Fitting a minibinder to a PadR domain

How can a small protein cover an oily patch and also suit the charges around it? That is the problem posed by this target, a PadR N-terminal domain-containing transcription regulator from unclassified Roseburia, whose site mixes leucines and aromatic rings with acidic and basic side chains. Every structure and effect described here comes from a computed prediction of the interface, not from measurement.

Target sequence: MSNQDTFKKGSVELLVLALLQESNLYGYQISQLVKERSGNILTIPEGSMYPTLYRLEDKGYISGEKRKIGKRLTRVYYHLEPAGKDYLKELLDSFYTVNKAIERVLNYDAAEQCKNAEGDSNE

Starting binder: GPEELTEEELEELAKRYLERARAFMKAYKELAENGGGSDEEREDLEDFAFFFAAPAIYLYVELKKKKKS

Backbone model:
């Protein structure tokens, strides 16, 4: 598997788990909330969401509950499990670690450029 | 960490992450519209947009929880 697939998979997992902290949701709702809460930046089609939902459910991080919505319509509502809350924390810790390293590199380069602009410490 | 930040600091952090995601997504769309860049370069831009947008959305969920408590 490419690293790109792993990055996006982890980010989509984080999105799903974060939204389920708020309320129980079915797949279409999750897809719409990602779009709405990202300010229309991200679009994840509902069909693309289900592999992530199934993986999280298989791991015990979320659980699906079938509900009837009228005579012939059934929807699966997902809710966040305690293990899923722990996994969300792991994902966030990983993000903050990577972002902290990125910020350190960016700030180091900016500080070096500032030193070079201010004086002759560039040797 | 973010659990020690004030509501104002959390909102500023979420806005900053979302602004980064927006910038990556804008670059992605410009390359896709112009047919520029490799498939890998376009995928990288989209991946970074998701990388920053996901924690931003998490922070907004946390902000809503704090305002209701």
């Amino acid at each position: 598997m490419s690293n790109q697939d792993t990055f996006k998979k982890g980010s989509v997992e984080l999105l799903v788990l974060a939204l389920l902290q708020e309320s129980n949701l079915y797949g279409y709702q999750i897809s719409q909330l990602v779009k709405e809460r990202s300010g229309n930046i991200l679009t994840i089609p509902e069909g693309s969401m289900y592999p992530t939902l199934y993986r999280l459910e298989d791991k015990g991080y979320i659980s699906g509950e079938k509900r009837k919505i009228g005579k012939r319509l059934t929807r699966v509502y997902y809710h966040l499990e305690p293990a899923g809350k722990d996994y969300l924390k792991e994902l966030l810790d990983s993000f903050y670690t990577v972002n902290k390293a990125i910020e350190r590199v960016l700030n180091y380069d900016a500080a070096e450029q500032c030193k070079n602009a201010e004086g002759d410490s560039n040797e | 960490g973010p659990e020690e930040l004030t509501e104002e600091e959390l909102e500023e952090l979420a806005k900053r992450y979302l602004e980064r995601a927006r910038a990556f997504m804008k670059a992605y769309k410009e390359l896709a519209e112009n047919g520029g860049g490799s498939d890998e370069e376009r995928e990288d831009l989209e991946d970074f947009a998701f990388f920053f947008a996901a924690p931003a959305i998490y922070l907004y969920v946390e902000l809503k929880k704090k305002k209701k408590s």

The binder has two helices, and the second makes most of the contacts. The starting design is the current lead until a variant outranks it.

Q: What follows from I to Q at position 57, in the binder's second helix?

A: The variant ranks far worse. Isoleucine rests against the target's L15, L19, R37 and S38, whereas glutamine yields no reliable complex. A polar amide probably suits those leucines poorly.

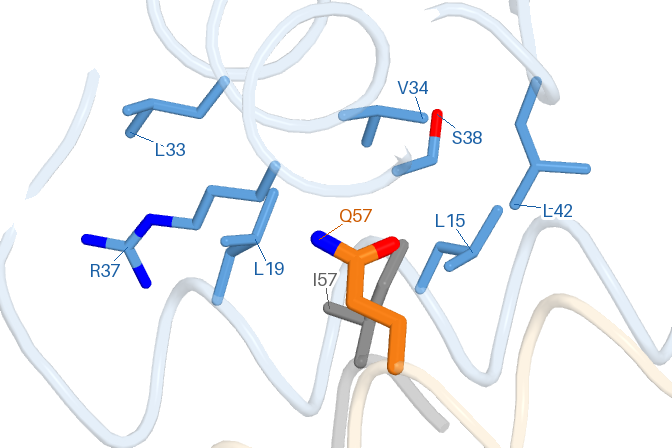
I to Q at position 57 near target L15, L19, R37 and S38, with the old side chain gray, the new one orange and target residues blue. The close-ups each come from a single predicted structure, whose polar contacts are dashed; the text goes by what most predictions agree on, which may be fewer bonds.

Q: What about L to Q at position 59, on the same helix?

A: This is a poorer predicted binder. Leucine only grazes target Y96, and glutamine hydrogen-bonds to it. However, binder Y17 and F52 lose target F95, and binder L18 loses target I41. New contacts with target N99 and L42 apparently do not compensate.

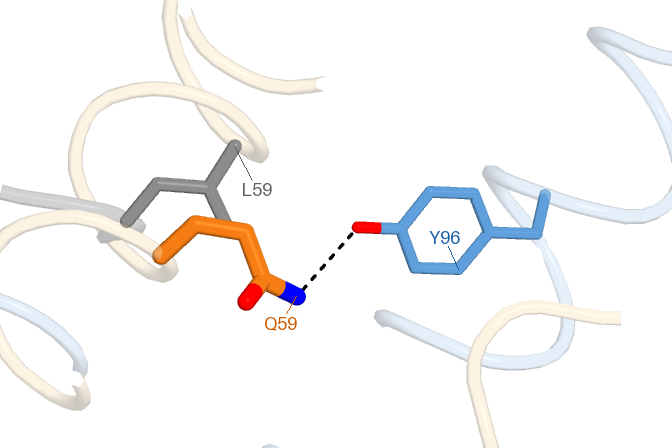
L to Q at position 59, with target Y96.

Q: How does Y to K at position 58 fare?

A: It ranks far worse. The tyrosine lies against target A18, L88 and L92, and with lysine the binder cannot be placed confidently. Losing a broad ring and bringing charge into a nonpolar pocket may both be costly.

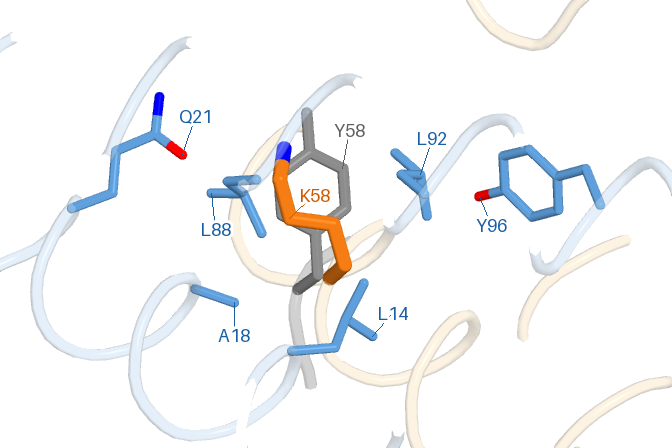
Y to K at position 58, with target A18, L88 and L92.

Q: What happens with D to S at position 47, F to D at 50, F to Y at 52 and I to Y at 57?

A: The result is a much poorer predicted binder, with no dependable placement. Binder F50 ordinarily covers target K8, V12, L15, L42 and I44, a largely oily patch for aspartate to face. Tyrosine may also crowd position 57, but neither effect is isolated.

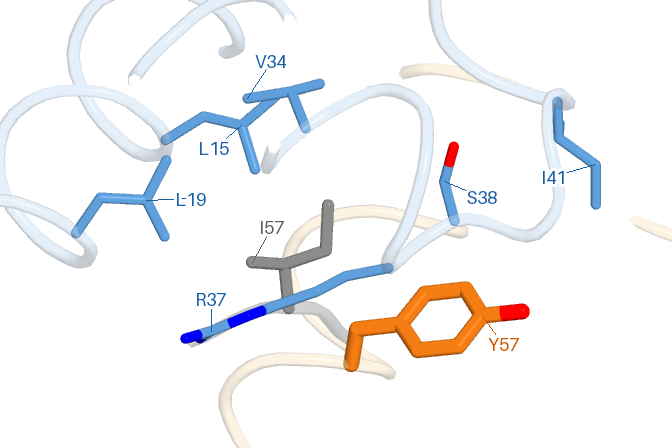
I to Y at position 57, with target L15, L19, R37 and S38.

Q: And L to H at position 18, R to Y at 22, E to L at 43 and F to L at 50?

A: The ranking is far worse, and the docking is uncertain. In the lead, binder L18 and R22 both lean on target I41. Disturbing them while removing the ring at 50 may weaken neighboring patches at once.

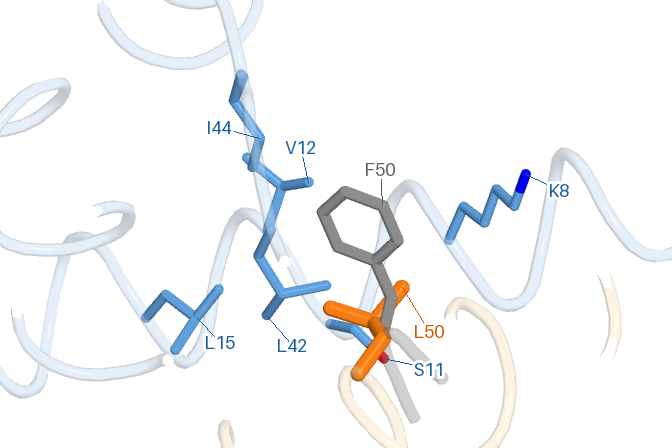
F to L at position 50, with target K8, V12, L15, L42 and I44.

Q: Next, what of L to M at position 18, E to F at 43, I to L at 57 and E to D at 62?

A: This variant ranks far worse and has no trustworthy bound arrangement. The original glutamates only brush the target, while binder L18 and I57 both meet target S38. Their replacements remain nonpolar, so shape may matter, although any of the substitutions could be responsible.

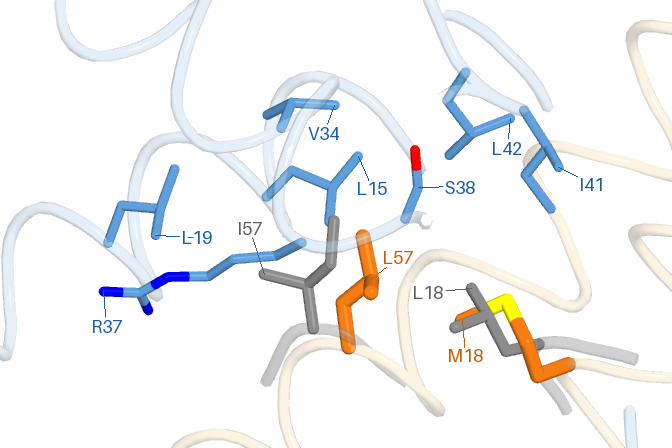
I to L at position 57 and L to M at 18, with target L15, S38 and I41.

Q: What does R to K at position 16, in the first helix, do?

A: It gives a better predicted binder and becomes the current lead. Arginine has no steady partner, but lysine forms a salt bridge with target E103, while binder D47 leaves target Q4. Both side chains are positive, so the gain probably reflects how the charge is positioned.

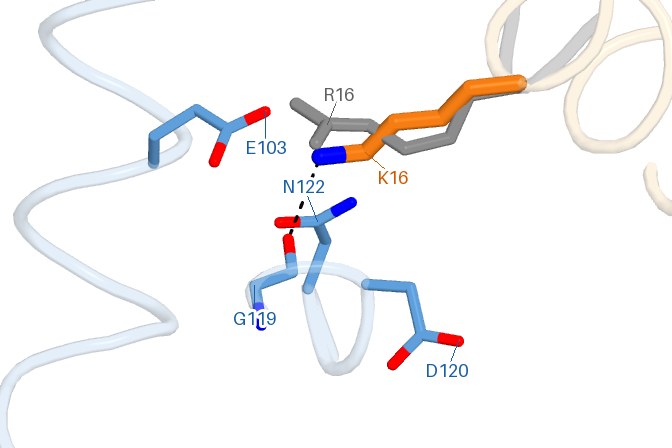
R to K at position 16, with target E103.

Q: How do Y to K at position 17, R to K at 22 and Y to E at 58 fare together?

A: They rank far worse, leaving no convincing complex. Binder Y17 normally touches target F95, so charges now replace rings at separate nonpolar patches. The earlier lysine at 58 suggests that losing this tyrosine could suffice.

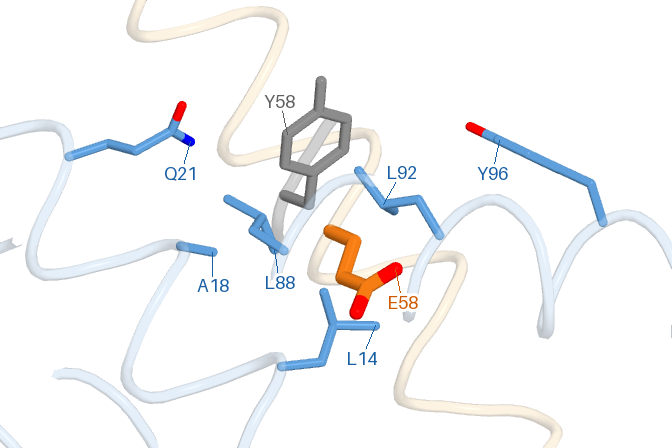
Y to E at position 58, laid onto the earlier design's pose, with target A18, L88 and L92.

Q: What comes of E to R at position 43?

A: The rank is about the same, and the lead stays. Glutamate skims target D5, while arginine rests on target T6. This peripheral position seems to tolerate either charge.

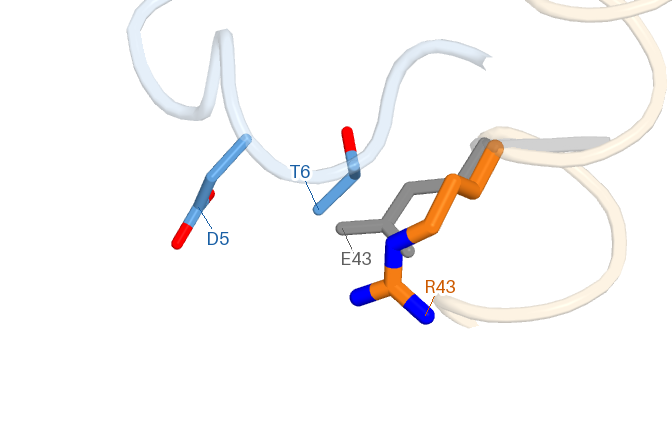
E to R at position 43, with target D5 and T6.

Q: What about Y to I at position 17, D to W at 47, F to L at 50 and A to D at 54?

A: This is a far poorer predicted binder, with no reliable docking. Binder A54 fits against target S11, L14 and L15, where aspartate would plausibly bury a charge. The lost rings and the bulky tryptophan, replacing an aspartate beside target F7, may also contribute.

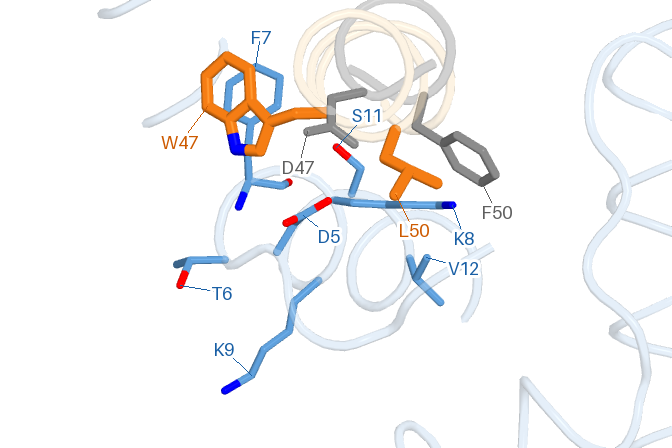
F to L at position 50 and D to W at 47, laid onto the earlier design's pose, with target F7, K8 and V12.

Q: What follows from M to N at position 25, D to S at 47, I to E at 57 and Y to E at 58?

A: The variant ranks far worse and cannot be positioned with confidence. It gives up the methionine on target I41 and introduces adjacent acids where the binder meets target L15, L88 and L92. That chemical mismatch is a likely cause.

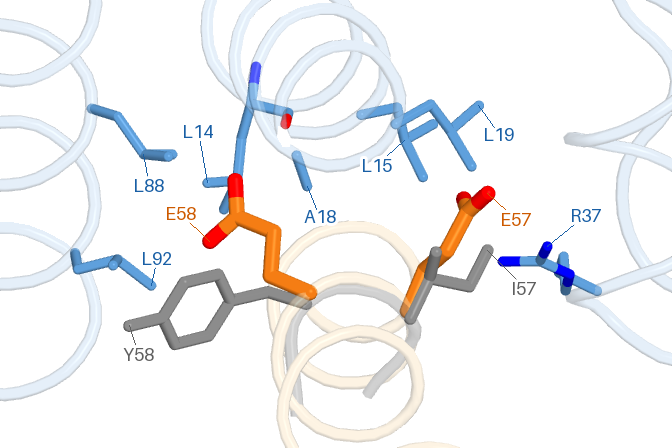
Y to E at position 58 and I to E at 57, laid onto the earlier design's pose, with target L15, L88 and L92.

Q: And F to L at position 48, F to Y at 50 and K to R at 64?

A: The combination ranks better and is the new lead. Binder Y50 keeps the old ring's contacts except target L15. Binder R64 retains the salt bridge to target E22 and now lies against target R37, despite their like charges. Position 48 has no steady contact either way, and no single substitution can take the credit.

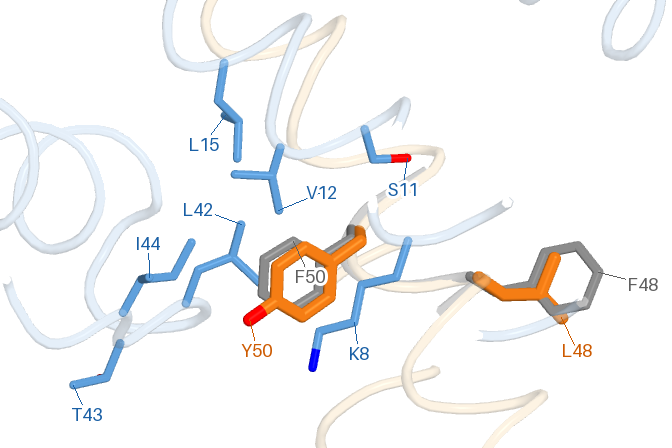
F to Y at position 50 and F to L at 48, with target K8, V12, L42 and I44.

Q: How do Y to D at position 17, F to H at 51 and Y to F at 58 turn out?

A: They make a much poorer predicted binder, with no credible placement. In the lead, binder Y17 touches target F95 and hydrogen-bonds to N99, while binder F51 meets target F7, F95 and V98. More polar replacements may undermine this cluster, though the hydroxyl lost at 58 could matter too.

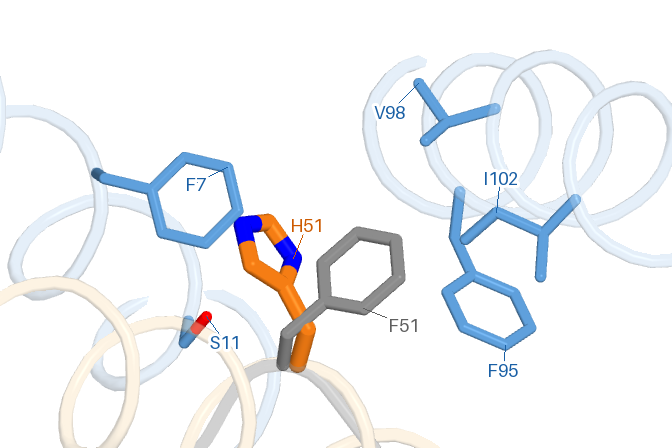
F to H at position 51, laid onto the earlier design's pose, with target F7, F95 and V98.

Q: What of K to Y at position 16, D to L at 47, F to Y at 51 and F to Y at 52?

A: This variant ranks worse. Binder L47 adds contact with target Q4, Y51 hydrogen-bonds to the target backbone, and Y52 bonds to target N99. Yet position 16 loses its salt bridge to target E103 and binder Y17 loses its bond to N99, which may outweigh those additions.

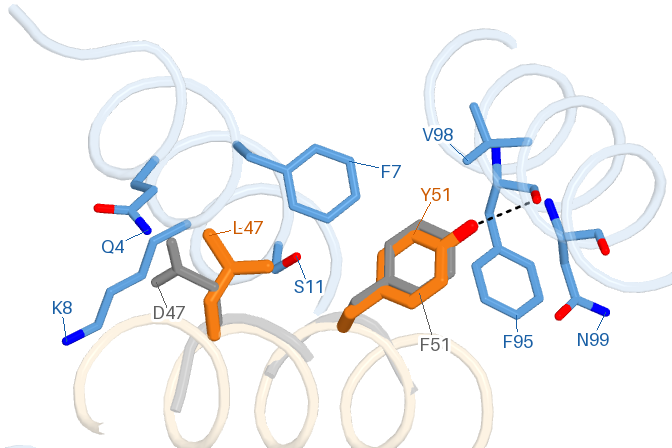
F to Y at position 51 and D to L at 47, with target Q4, F7, F95 and N99.

Q: What does I to V at position 57 do?

A: The rank is essentially unchanged, so the lead stays. Valine still touches target L15, L19, R37 and S38. It shares isoleucine's branching next to the backbone, which may be why it fits.

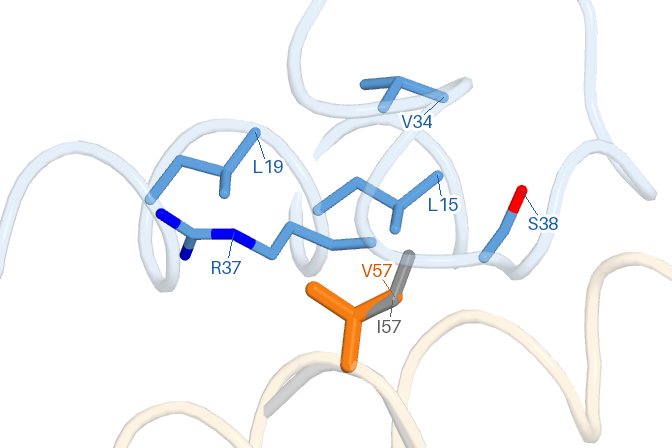
I to V at position 57, with target L15, L19, R37 and S38.

Q: What happens with P to V at position 2, P to L at 55, Y to F at 58 and E to P at 62?

A: The variant ranks far worse. Binder position 2 loses target Y96, and F58 loses target L88. Binder L55 reaches target N99, but Y17 and F52 slip off target F95, suggesting a shifted interface. Moving a proline within the second helix could alter its shape.

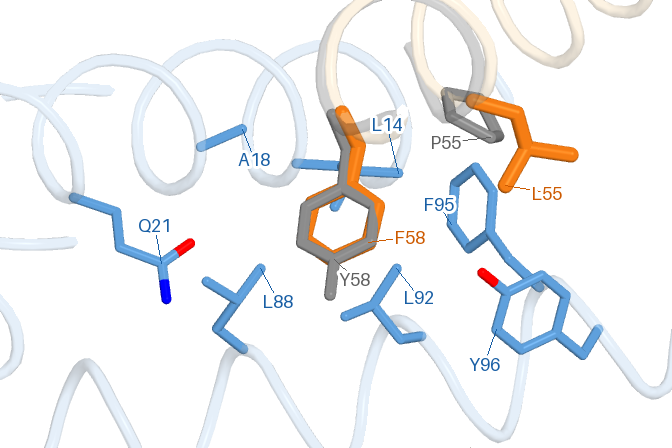
Y to F at position 58 and P to L at 55, with target A18, L88, L92 and F95.

Q: How do A to V at position 32, E to R at 43, F to Y at 52 and I to V at 57 fare?

A: They give a better predicted binder and are carried forward. Binder R43 hydrogen-bonds to target Q4, and Y52 keeps target F95 while bonding to N99, as binder Y17 loses that bond. Binder V57 gives up target L19, P2 leaves target Y96, and V32 makes no steady contact. R43 and V57 each changed little alone, and Y52 also appears in poorer variants, so the source of the gain is unresolved.

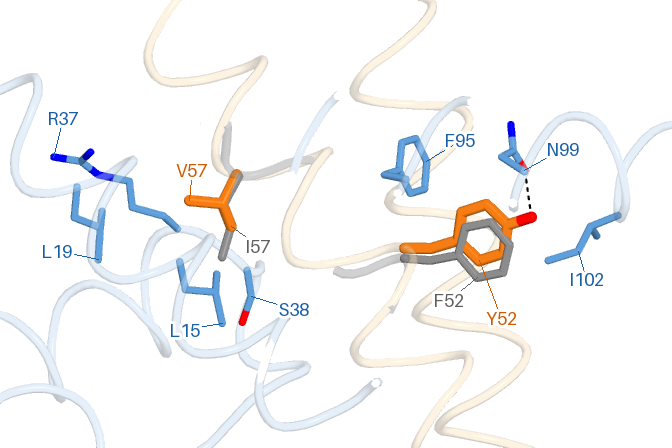
I to V at position 57 and F to Y at 52, with target L15, R37, F95 and N99.

This last variant is the best overall and ranks far better than the start, with a confidently predicted interface. Its changed residues are K16, V32, R43, L48, Y50, Y52, V57 and R64.

Final binder: GPEELTEEELEELAKKYLERARAFMKAYKELVENGGGSDEERRDLEDLAYFYAAPAVYLYVELRKKKKS

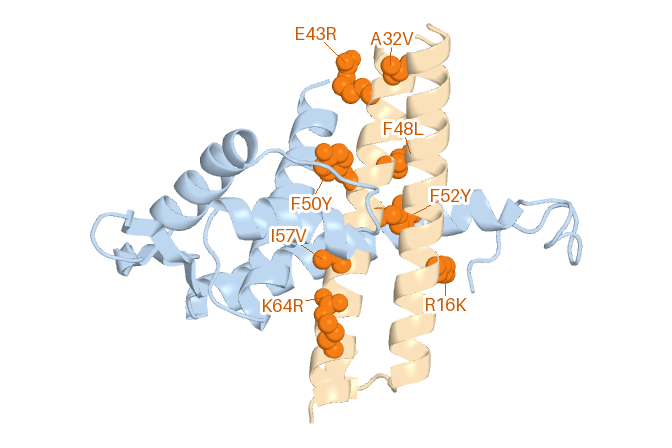
The final complex, with the target pale blue, the binder pale orange and the changed side chains as orange spheres.

For this target, the predictions favor a closely fitted, largely nonpolar second helix. Single substitutions support isoleucine or valine at binder position 57, against target L15, and tyrosine at 58, against target L88 and L92. They also favor leucine over glutamine at 59. Combined variants suggest keeping rings at binder positions 17, 51 and 52 around target F95, a ring at 50 over target V12 and I44, and a small residue at 54.

At the edges, the predictions favor lysine at binder position 16 for target E103, and the best design also pairs binder R20, E46 and R64 with target E103, K8 and E22, respectively. They argue against amides or charges at the central nonpolar positions, and against trading established packing for an extra hydrogen bond.